The binder covers a largely helical face of the ribonuclease VapC, where hydrophobic side chains lie among lysines and acidic residues. It is a 72-residue minibinder that meets this surface mainly through its first helix, the loop that follows, and its fourth helix. All structures and binding effects here are a model's predictions, plausible guesses rather than measurements.

Target sequence: MNGVFFDSSVFLDFLEGKERAKRLLESYSGPEGCINDIVFSEVLFVYIKAETGKKSYELKKQPELVKSVELSDIVELLGRYRTLDLGEAVTREAEGLITKYGLLPNDALIAATCKHHGIKKIATFDADFERVDFLEVVTSG

Starting binder: SREEFLKVLKVLRPYGGLSMNDAEADAAADGDPNTPEAARRREERRPTEEQVRIAREGWSAMIRDFLSGAAQ

The two are predicted to dock like this:
């Protein structure tokens, strides 16, 4: 599969108005672009904090603020792309990648998702993926 | 307006922003505050309710615009 996996940093930079991130997201059609549930979770977490102006520990105390956030736009944006499954095989692979590349768990799950599903390119601004030798880091479309 | 939205994004960047680097800083700072000084500095960085409203409207507009253009 000749797709590109979009790391959370691309969506977050897009939300900050950064043109490079916008061009990356535009350069790949919905079927060509991929994410997983780690990316979904990370993007929504930051989005909810930004939309409320609150930190995580504040939101834990105020669930009504979390309920008030309109999510349809950000969920539709993420839904433009394919969601690749996490599963037992992916989580087992992630363990090995933590050991091999020193990735923190979310990055390891992202790299393992790519490896398991045959995705060779990752769009990311996170330098940690540069040491993952089975991935080509893409920073422009 | 787009100009007002972009100004608000600059305010949000120090408060944690939306970049992965700021997300790492937020994760480090999201633990319980240990001192009143740390808590006060975080509160001083907090965007106002009006700034948050402007950001919400701007994000919605930006995402909708992207989706409408990308559908072509």
């Amino acid at each position: 599969m000749n797709g590109v996996f979009f790391d959370s940093s691309v969506f977050l930079d897009f939300l900050e108005g950064k043109e490079r991130a916008k061009r990356l997201l535009e350069s790949y059609s919905g079927p060509e672009g991929c994410i997983n549930d780690i990316v979904f979770s990370e993007v929504l977490f930051v989005y909810i904090k930004a939309e409320t102006g609150k930190k995580s520990y504040e939101l834990k105390k105020q669930p009504e603020l979390v309920k008030s956030v309109e999510l349809s736009d950000i969920v539709e944006l993420l839904g433009r792309y394919r969601t690749l499954d996490l599963g037992e095989a992916v989580t087992r692979e992630a363990e090995g990648l933590i050991t091999k590349y020193g990735l923190l768990p979310n990055d390891a799950l992202i790299a393992a998702t790519c490896k398991h599903h045959g995705i060779k390119k990752i769009a990311t601004f996170d330098a940690d993926f540069e040491r993952v030798d089975f991935l080509e880091v893409v920073t422009s479309g | 307006s787009r100009e007002e939205f972009l100004k608000v994004l600059k305010v949000l960047r120090p408060y944690g922003g939306l970049s992965m680097n700021d997300a790492e800083a937020d994760a480090a700072a999201d633990g319980d505050p240990n001192t009143p000084e740390a808590a006060r500095r975080r509160e001083e960085r907090r965007p106002t309710e009006e700034q948050v409203r402007i950001a919400r409207e701007g994000w919605s507009a930006m995402i909708r615009d992207f989706l409408s253009g990308a559908a072509q």

Each step mutates the baseline, the best binder so far, and is compared with it.

## Step 1: L18R and D30I

The binder's loop residue Leu18 rests against the target's Glu16, while Asp30 in helix 2 has no steady contact. Engineered into the baseline, L18R and D30I are predicted to loosen binding. No reliable pose emerges, so the contacts offer no explanation, and both mutations are dropped.

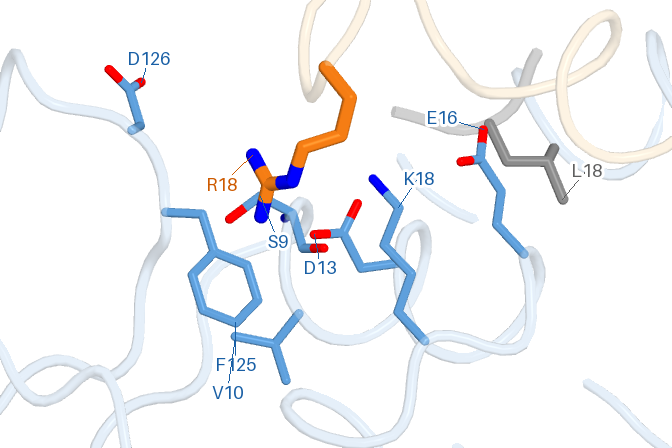
L18R, overlaid on the earlier pose near the target's Asp13 and Glu16, with the old side chain gray, the new one orange and target residues blue. Each close-up shows one of several predicted models, with close polar atoms joined by dashes; the description keeps to bonds found in a majority of the models.

## Step 2: F5L, I63L and L67G

The binder's Phe5, in helix 1, grazes the target's Leu15. In helix 4, Ile63 packs against target residues Leu15, Asp73 and Ile74, and Leu67 against Glu76 and Leu77. According to the structural model, the mutations decrease binding. Leu63 trades the target's Leu15 for Tyr47 and Leu77, while Gly67 only brushes Arg80. Glycine removes packing and tends to destabilize helices, a plausible contribution to the loss.

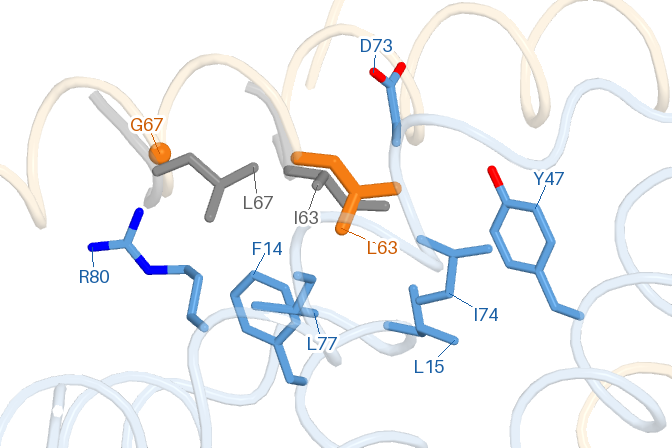
I63L and L67G among the target's Leu15, Tyr47, Ile74 and Leu77.

## Step 3: L18E and L67M

These replace the binder leucines lying against the target's Glu16 and its Glu76 and Leu77, respectively. The pair is a predicted loss for binding. Met67 keeps its partners and adds the target's Arg80, but Glu18 finds no steady contact, and the binder shifts, losing bonds to the target's Lys55. Repulsion between Glu18 and the target's Glu16 may be involved.

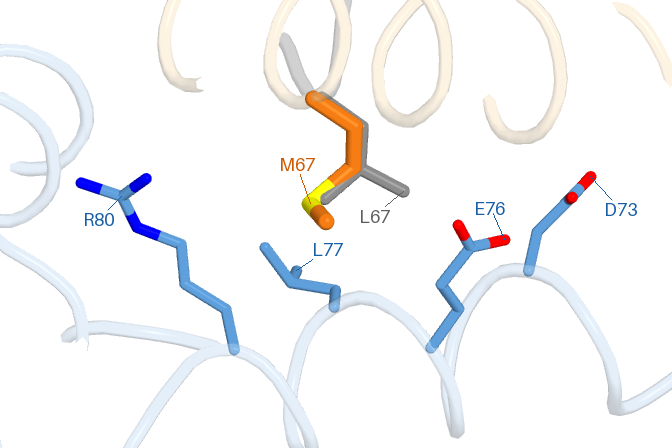
L67M beside the target's Glu76, Leu77 and Arg80.

## Step 4: Y15R, M20P and W59L

The binder's Tyr15, ending helix 1, hydrogen-bonds to the target's Lys55 and Glu58, and Met20 in the loop skims Ser8 and Leu12. Trp59, in helix 4, packs against the target's Leu15, Ala50 and Glu51 and hydrogen-bonds to the Leu15 backbone. Carrying these mutations, the binder is expected to interact far more weakly than the baseline. Its placement becomes uncertain, perhaps because both large aromatic anchors go at once.

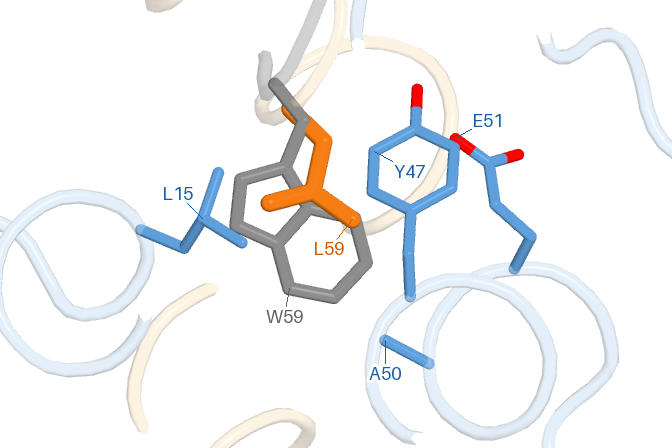
W59L near the target's Leu15, Tyr47, Ala50 and Glu51.

## Step 5: R13S, L18V and I63P

The binder's Arg13, in helix 1, forms a salt bridge with the target's Glu16, which Leu18 also touches. Ile63 sits mid-helix against the target's Leu15, Asp73 and Ile74. Built into the baseline, the mutations greatly loosen predicted binding, leaving no dependable pose. Proline lacks the backbone hydrogen that a helix needs, making it a natural suspect, though the salt bridge is also removed.

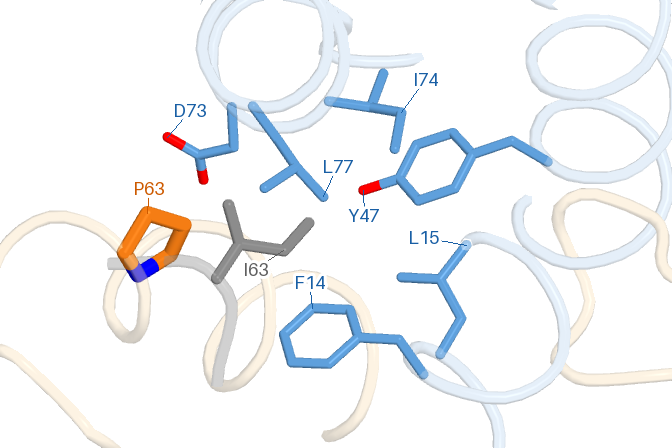
I63P, overlaid on the earlier pose near the target's Leu15, Asp73 and Ile74.

## Step 6: R46E, M62R and A70L

The binder's loop residue Arg46 pairs with the target's Glu58, close to the like-charged Lys54. In helix 4, Met62 packs against the target's Phe14 and Leu15, and the Ala70 backbone bonds to Arg80. In the model, these mutations sharply decrease binding, and no pose can be trusted. Reversing a salt bridge and putting a charge against hydrophobic residues could both be costly.

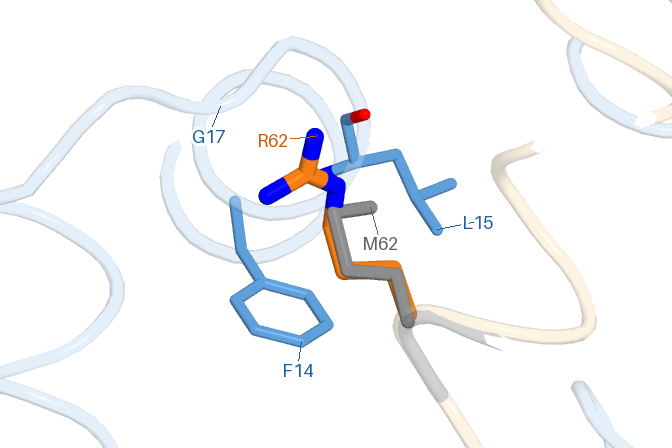
M62R beside the target's Phe14, Leu15 and Gly17.

## Step 7: A29R, R46Y and R56E

The binder's Ala29, in helix 2, has no steady contact, whereas Arg46 and helix 4's Arg56 form salt bridges with the target's Glu58 and Glu51, respectively. The combination is a large computed loss for binding, without a well-defined pose. Both arginines are gone and Glu56 would face another acid, so poor charge matching is a likely cause.

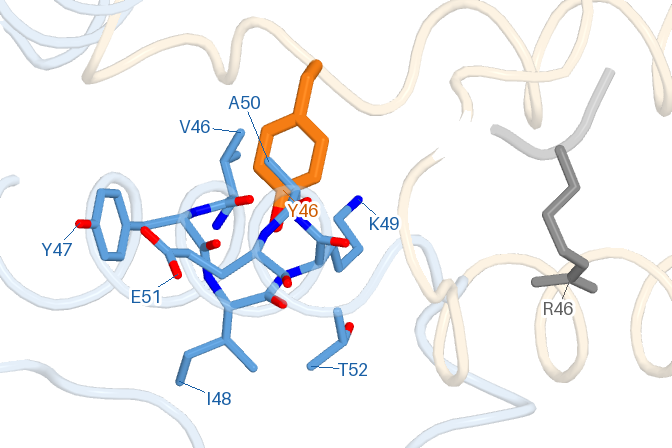
R46Y, overlaid on the earlier pose, with the target's Val46 through Thr52.

## Step 8: R42T and A70W

The binder's Arg42, in helix 3, just reaches the target's Tyr57, and Ala70 bonds to Arg80 through its backbone. With these mutations, the modelled interaction is weaker than the baseline's. Trp70 packs against the target's Ser29, Arg80 and Tyr81 but lacks the backbone bond, and Thr42 stays peripheral. The added packing evidently does not pay off, for reasons the contacts leave unclear.

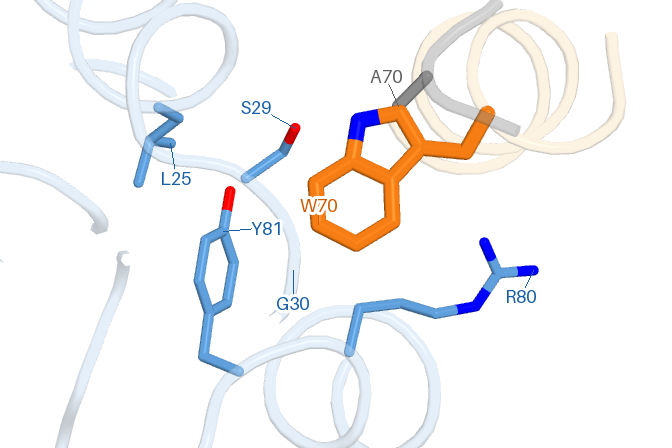
A70W against the target's Ser29, Arg80 and Tyr81.

## Step 9: Y15W and R42L

The binder's Tyr15 engages the target's Lys55 and Glu58, while Arg42 hardly touches Tyr57. Introduced together, the mutations roughly preserve predicted binding. Trp15 loses the bond to the target's Glu58, but keeps its backbone bond to Lys55 and spreads over Gly53, Lys54 and Lys55. Leu42 also leans on that Lys55. Another aromatic ring seems acceptable here, but the starting design remains the baseline.

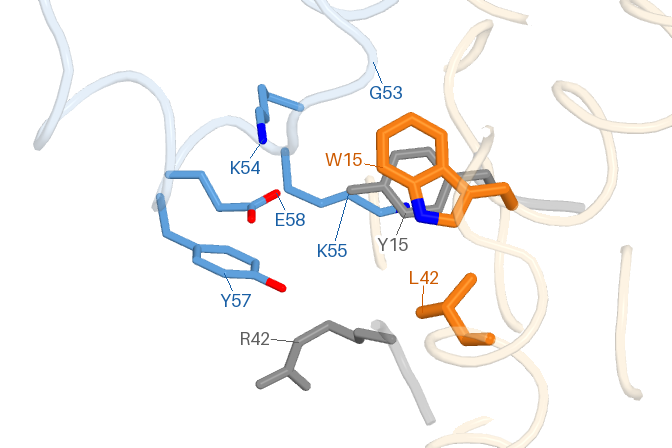
Y15W and R42L around the target's Gly53, Lys54 and Lys55.

## Step 10: M20E and V52I

The binder's Met20 skims the target's Ser8 and Leu12, and Val52, in helix 4, rests on Thr52. According to the model, the pair greatly increases binding and becomes the new baseline. Glu20 packs against the target's Leu12 and Val46, despite lying near the like-charged Glu42, and Ile52 settles on Gly53. The binder's Leu18 gains the target's Ala50, and its Asp22 forms a salt bridge with Lys55. Better seating of the loop region may explain the gain, though neither mutation is tested alone.

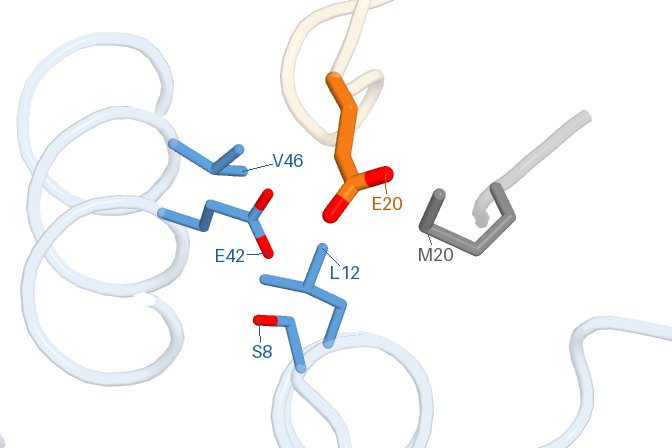
M20E near the target's Leu12, Glu42 and Val46, with the old binder overlaid on the new pose.

## Step 11: Y15L, R46A and F66L

The binder's Tyr15 and Arg46 both now hydrogen-bond to the backbone of the target's Gly53. Phe66, in helix 4, spans target residues Phe14, Lys22, Leu25, Glu26 and Leu77. These mutations are a large predicted loss. Leu15 and Ala46 of the binder all but leave the interface, and Leu66 no longer reaches the target's Lys22 or Leu77. The smaller side chains probably cannot cover the same ground.

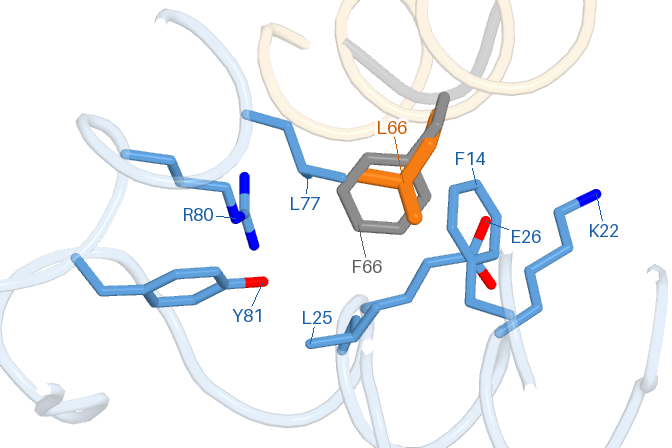
F66L among the target's Phe14, Leu25, Glu26 and Leu77.

## Step 12: K7E and M62Q

The binder's Lys7, in helix 1, has no steady contact, and Met62 lies on the target's Phe14 and Leu15. Carrying both mutations, the binder is expected to roughly match the baseline. Glu7 stays clear, while Gln62 gives up the target's Leu15 but packs on Phe14 and hydrogen-bonds to its backbone. The exchange seems about even, and the baseline stays.

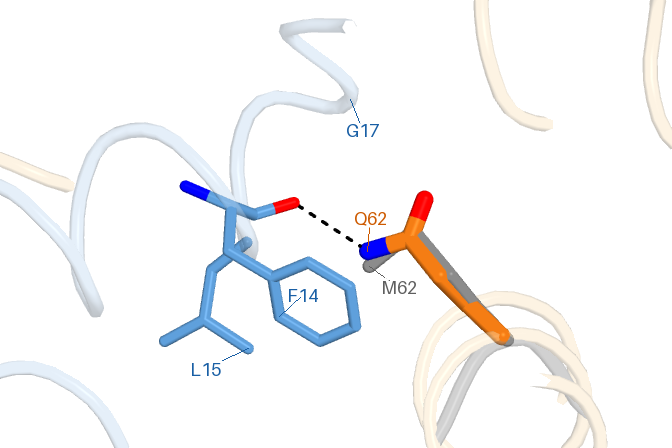
M62Q beside the target's Phe14 and Leu15.

## Step 13: W59Y and A70S

The binder's Trp59 packs against the target's Leu15, Ala50 and Glu51, bonding to the Leu15 backbone, while Ala70 now only grazes Arg80. Placed in the baseline, the mutations greatly loosen modelled binding. Tyr59 keeps the packing and adds the target's Tyr47, but loses the hydrogen bond, and Ser70 has no steady contact. Binder backbone bonds to the target's Lys49 and Lys55 also vanish. Tryptophan's shape and ring NH may help hold the binder in register.

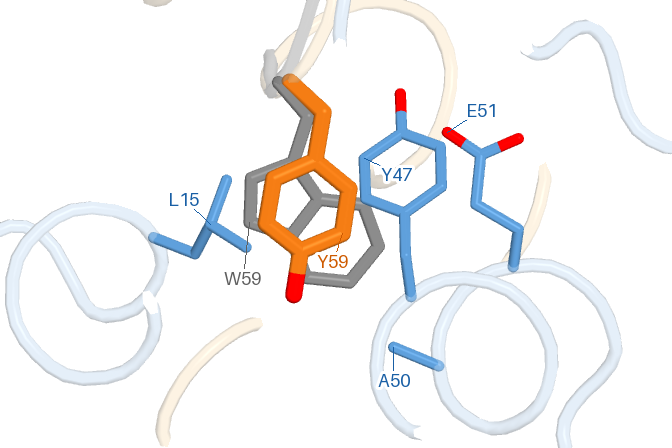
W59Y among the target's Leu15, Tyr47, Ala50 and Glu51.

## Step 14: G17A, L18F and M62Q

In the binder's loop, Gly17 brushes the target's Val46, Lys49 and Ala50, and Leu18 packs against Glu16, Val46 and Ala50. Met62 covers the target's Phe14 and Leu15. The model indicates increased binding, and all three mutations enter the baseline. Ala17 packs on the target's Ala50 and makes a backbone bond to Lys49, Phe18 covers Leu15, Glu16 and Val46, and Gln62 again bonds to Phe14. Since M62Q looked neutral alongside K7E, a firmer, better-filled loop is the likelier explanation.

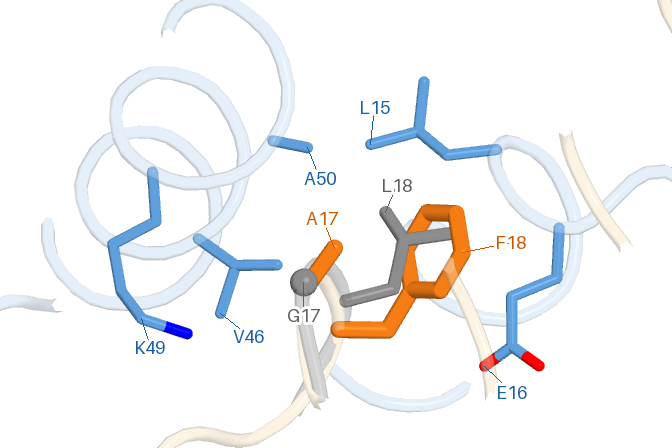
L18F and G17A against the target's Leu15, Glu16, Val46, Lys49 and Ala50.

## Step 15: L9A and D26E

The binder's Leu9, in helix 1, packs against the target's Glu16. Asp26, in helix 2, forms a salt bridge with the target's Lys55 and a hydrogen bond with Tyr57. The pair is a large computed loss. Ala9 keeps its contact, but Glu26 loses both partners and the binder's Phe18 leaves the target's Val46. Side-chain length may matter here even when charge is conserved.

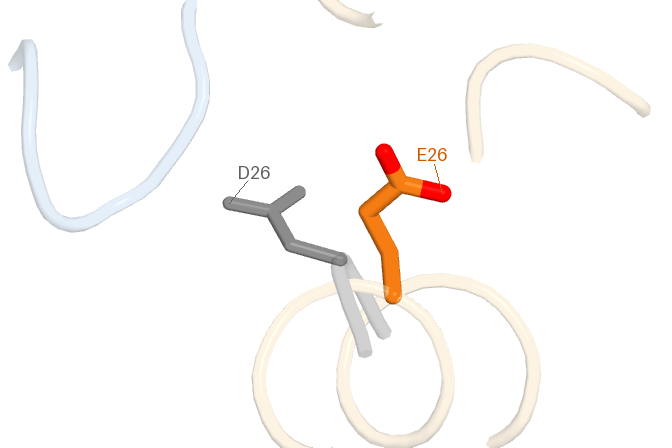
D26E, with the old binder overlaid on the new pose and no target residue close enough to draw.

## Step 16: A17W and R46Y

The binder's Ala17 sits against the target's Lys49 and Ala50, while Arg46 bonds to Gly53 and Glu58. With these mutations, the predicted interaction is far weaker than the baseline's. Trp17 lies across the target's Lys49, Gly53, Lys54 and Lys55, and the binder's Tyr15 loses its packing there, which suggests crowding. Tyr46 hydrogen-bonds to the target's Glu58 but cannot supply a salt bridge.

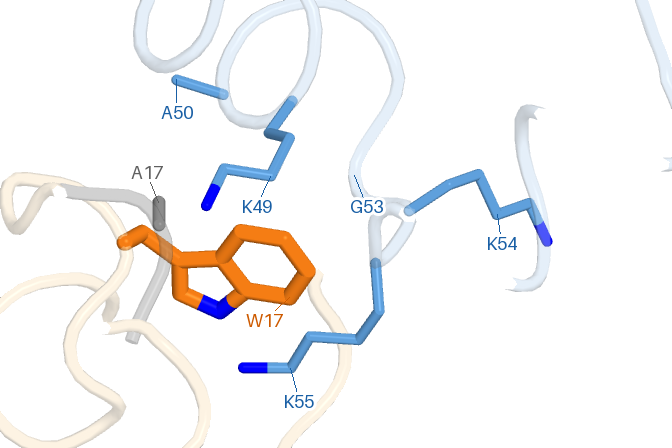
A17W by the target's Lys49, Gly53, Lys54 and Lys55.

## Step 17: D26N and Q62L

The binder's Asp26 holds the target's Lys55 and Tyr57, and Gln62 bonds to the Phe14 backbone. Engineered into the baseline, the mutations are expected to loosen binding greatly. Neutral Asn26 scarcely reaches the target's Lys55, and Leu62 packs on Phe14 and Leu15 without the hydrogen bond. Methionine made those same contacts in earlier baselines, so the lost aspartate seems the stronger suspect.

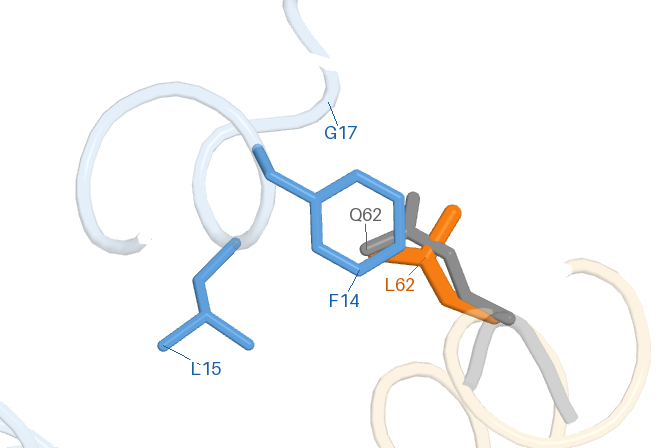
Q62L beside the target's Phe14 and Leu15.

## Step 18: F18Q, R42K and R46Y

The binder's Phe18 covers the target's Leu15, Glu16 and Val46, Arg42 grazes Tyr57, and Arg46 pairs with Glu58. According to the model, the mutations sharply decrease binding, and no reliable pose remains. A polar residue on hydrophobic ground and a missing salt bridge are both plausible causes.

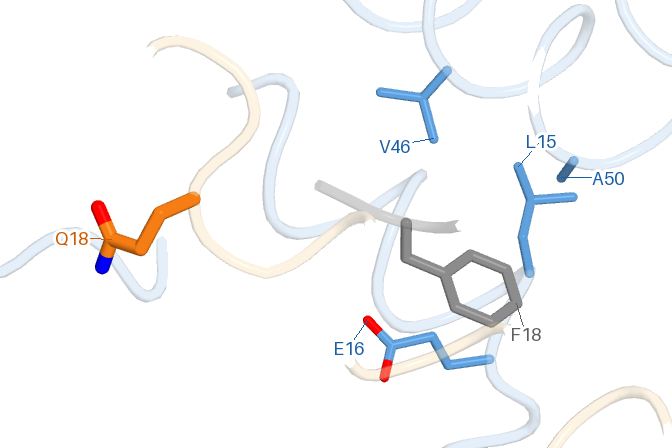
F18Q, overlaid on the earlier pose near the target's Leu15, Glu16 and Val46.

## Step 19: F18L, W59L and Q62M

The binder's Phe18 and Trp59 both pack against the target's Leu15, and Gln62 bonds to neighboring Phe14. This set is a large predicted loss. Leu18 retains only the target's Glu16, and Leu59 touches Leu15 and Tyr47 but loses Ala50, Glu51 and the hydrogen bond. Met62 packs on the target's Phe14 and Leu15. Leucine and methionine served at 18 and 62 before, so suspicion falls mostly on removing the tryptophan.

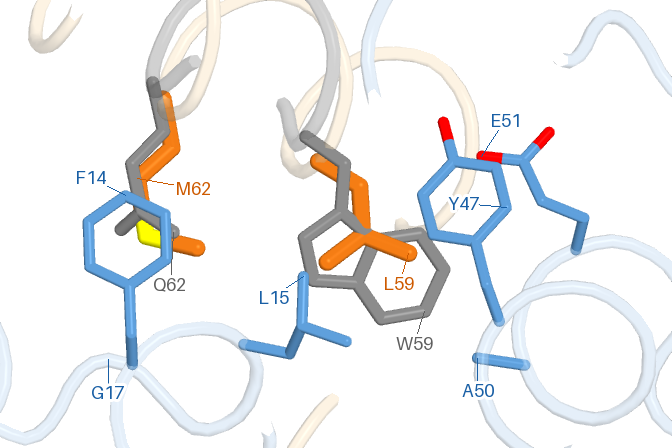
W59L and Q62M near the target's Phe14, Leu15, Tyr47 and Ala50.

## The resulting design

The best design comes from step 14 and carries G17A, L18F, M20E, V52I and M62Q. It has a confidently modelled interface and is predicted to bind far better than the starting binder.

Final binder: SREEFLKVLKVLRPYGAFSENDAEADAAADGDPNTPEAARRREERRPTEEQIRIAREGWSAQIRDFLSGAAQ

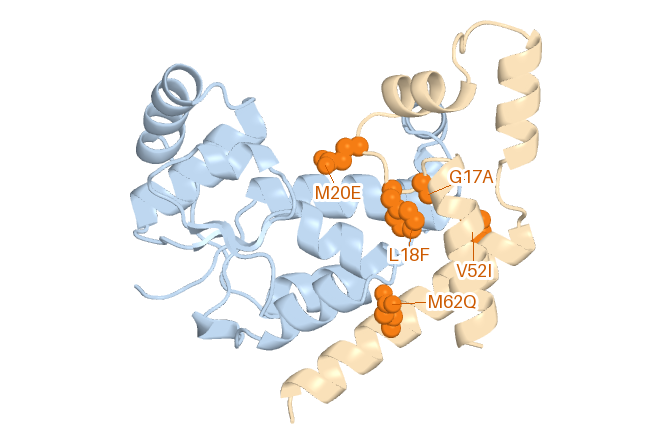
The final complex, with the target pale blue, the binder pale orange and the changed side chains as orange spheres.

## What this target wants

Because the mutations came in groups, preferences at single positions are inferences. The predictions favor large hydrophobic side chains along the binder's helix 4: Trp59 against the target's Leu15 and Ala50, with Ile63, Phe66 and Leu67 around its Leu77. Position 62 accepts methionine or glutamine, and the best design has isoleucine at 52.

Around the loop, they favor an aromatic at binder position 15, a small residue at 17, a hydrophobic one at 18, and Glu20 as introduced with Ile52. The favored charge pairs join the binder's Asp26 to the target's Lys55, and its Arg13, Arg46 and Arg56 to the target's Glu16, Glu58 and Glu51. Arg64, never mutated, pairs with the target's Asp73 and Glu76.

The predictions argue against proline or glycine in helix 4, bulk at 17 or 70, polar residues at 18, and shrinking the aromatic anchors. Every variant that replaces the binder's Asp26, Arg46 or Trp59 is predicted to bind far worse, even when the substitution looks conservative.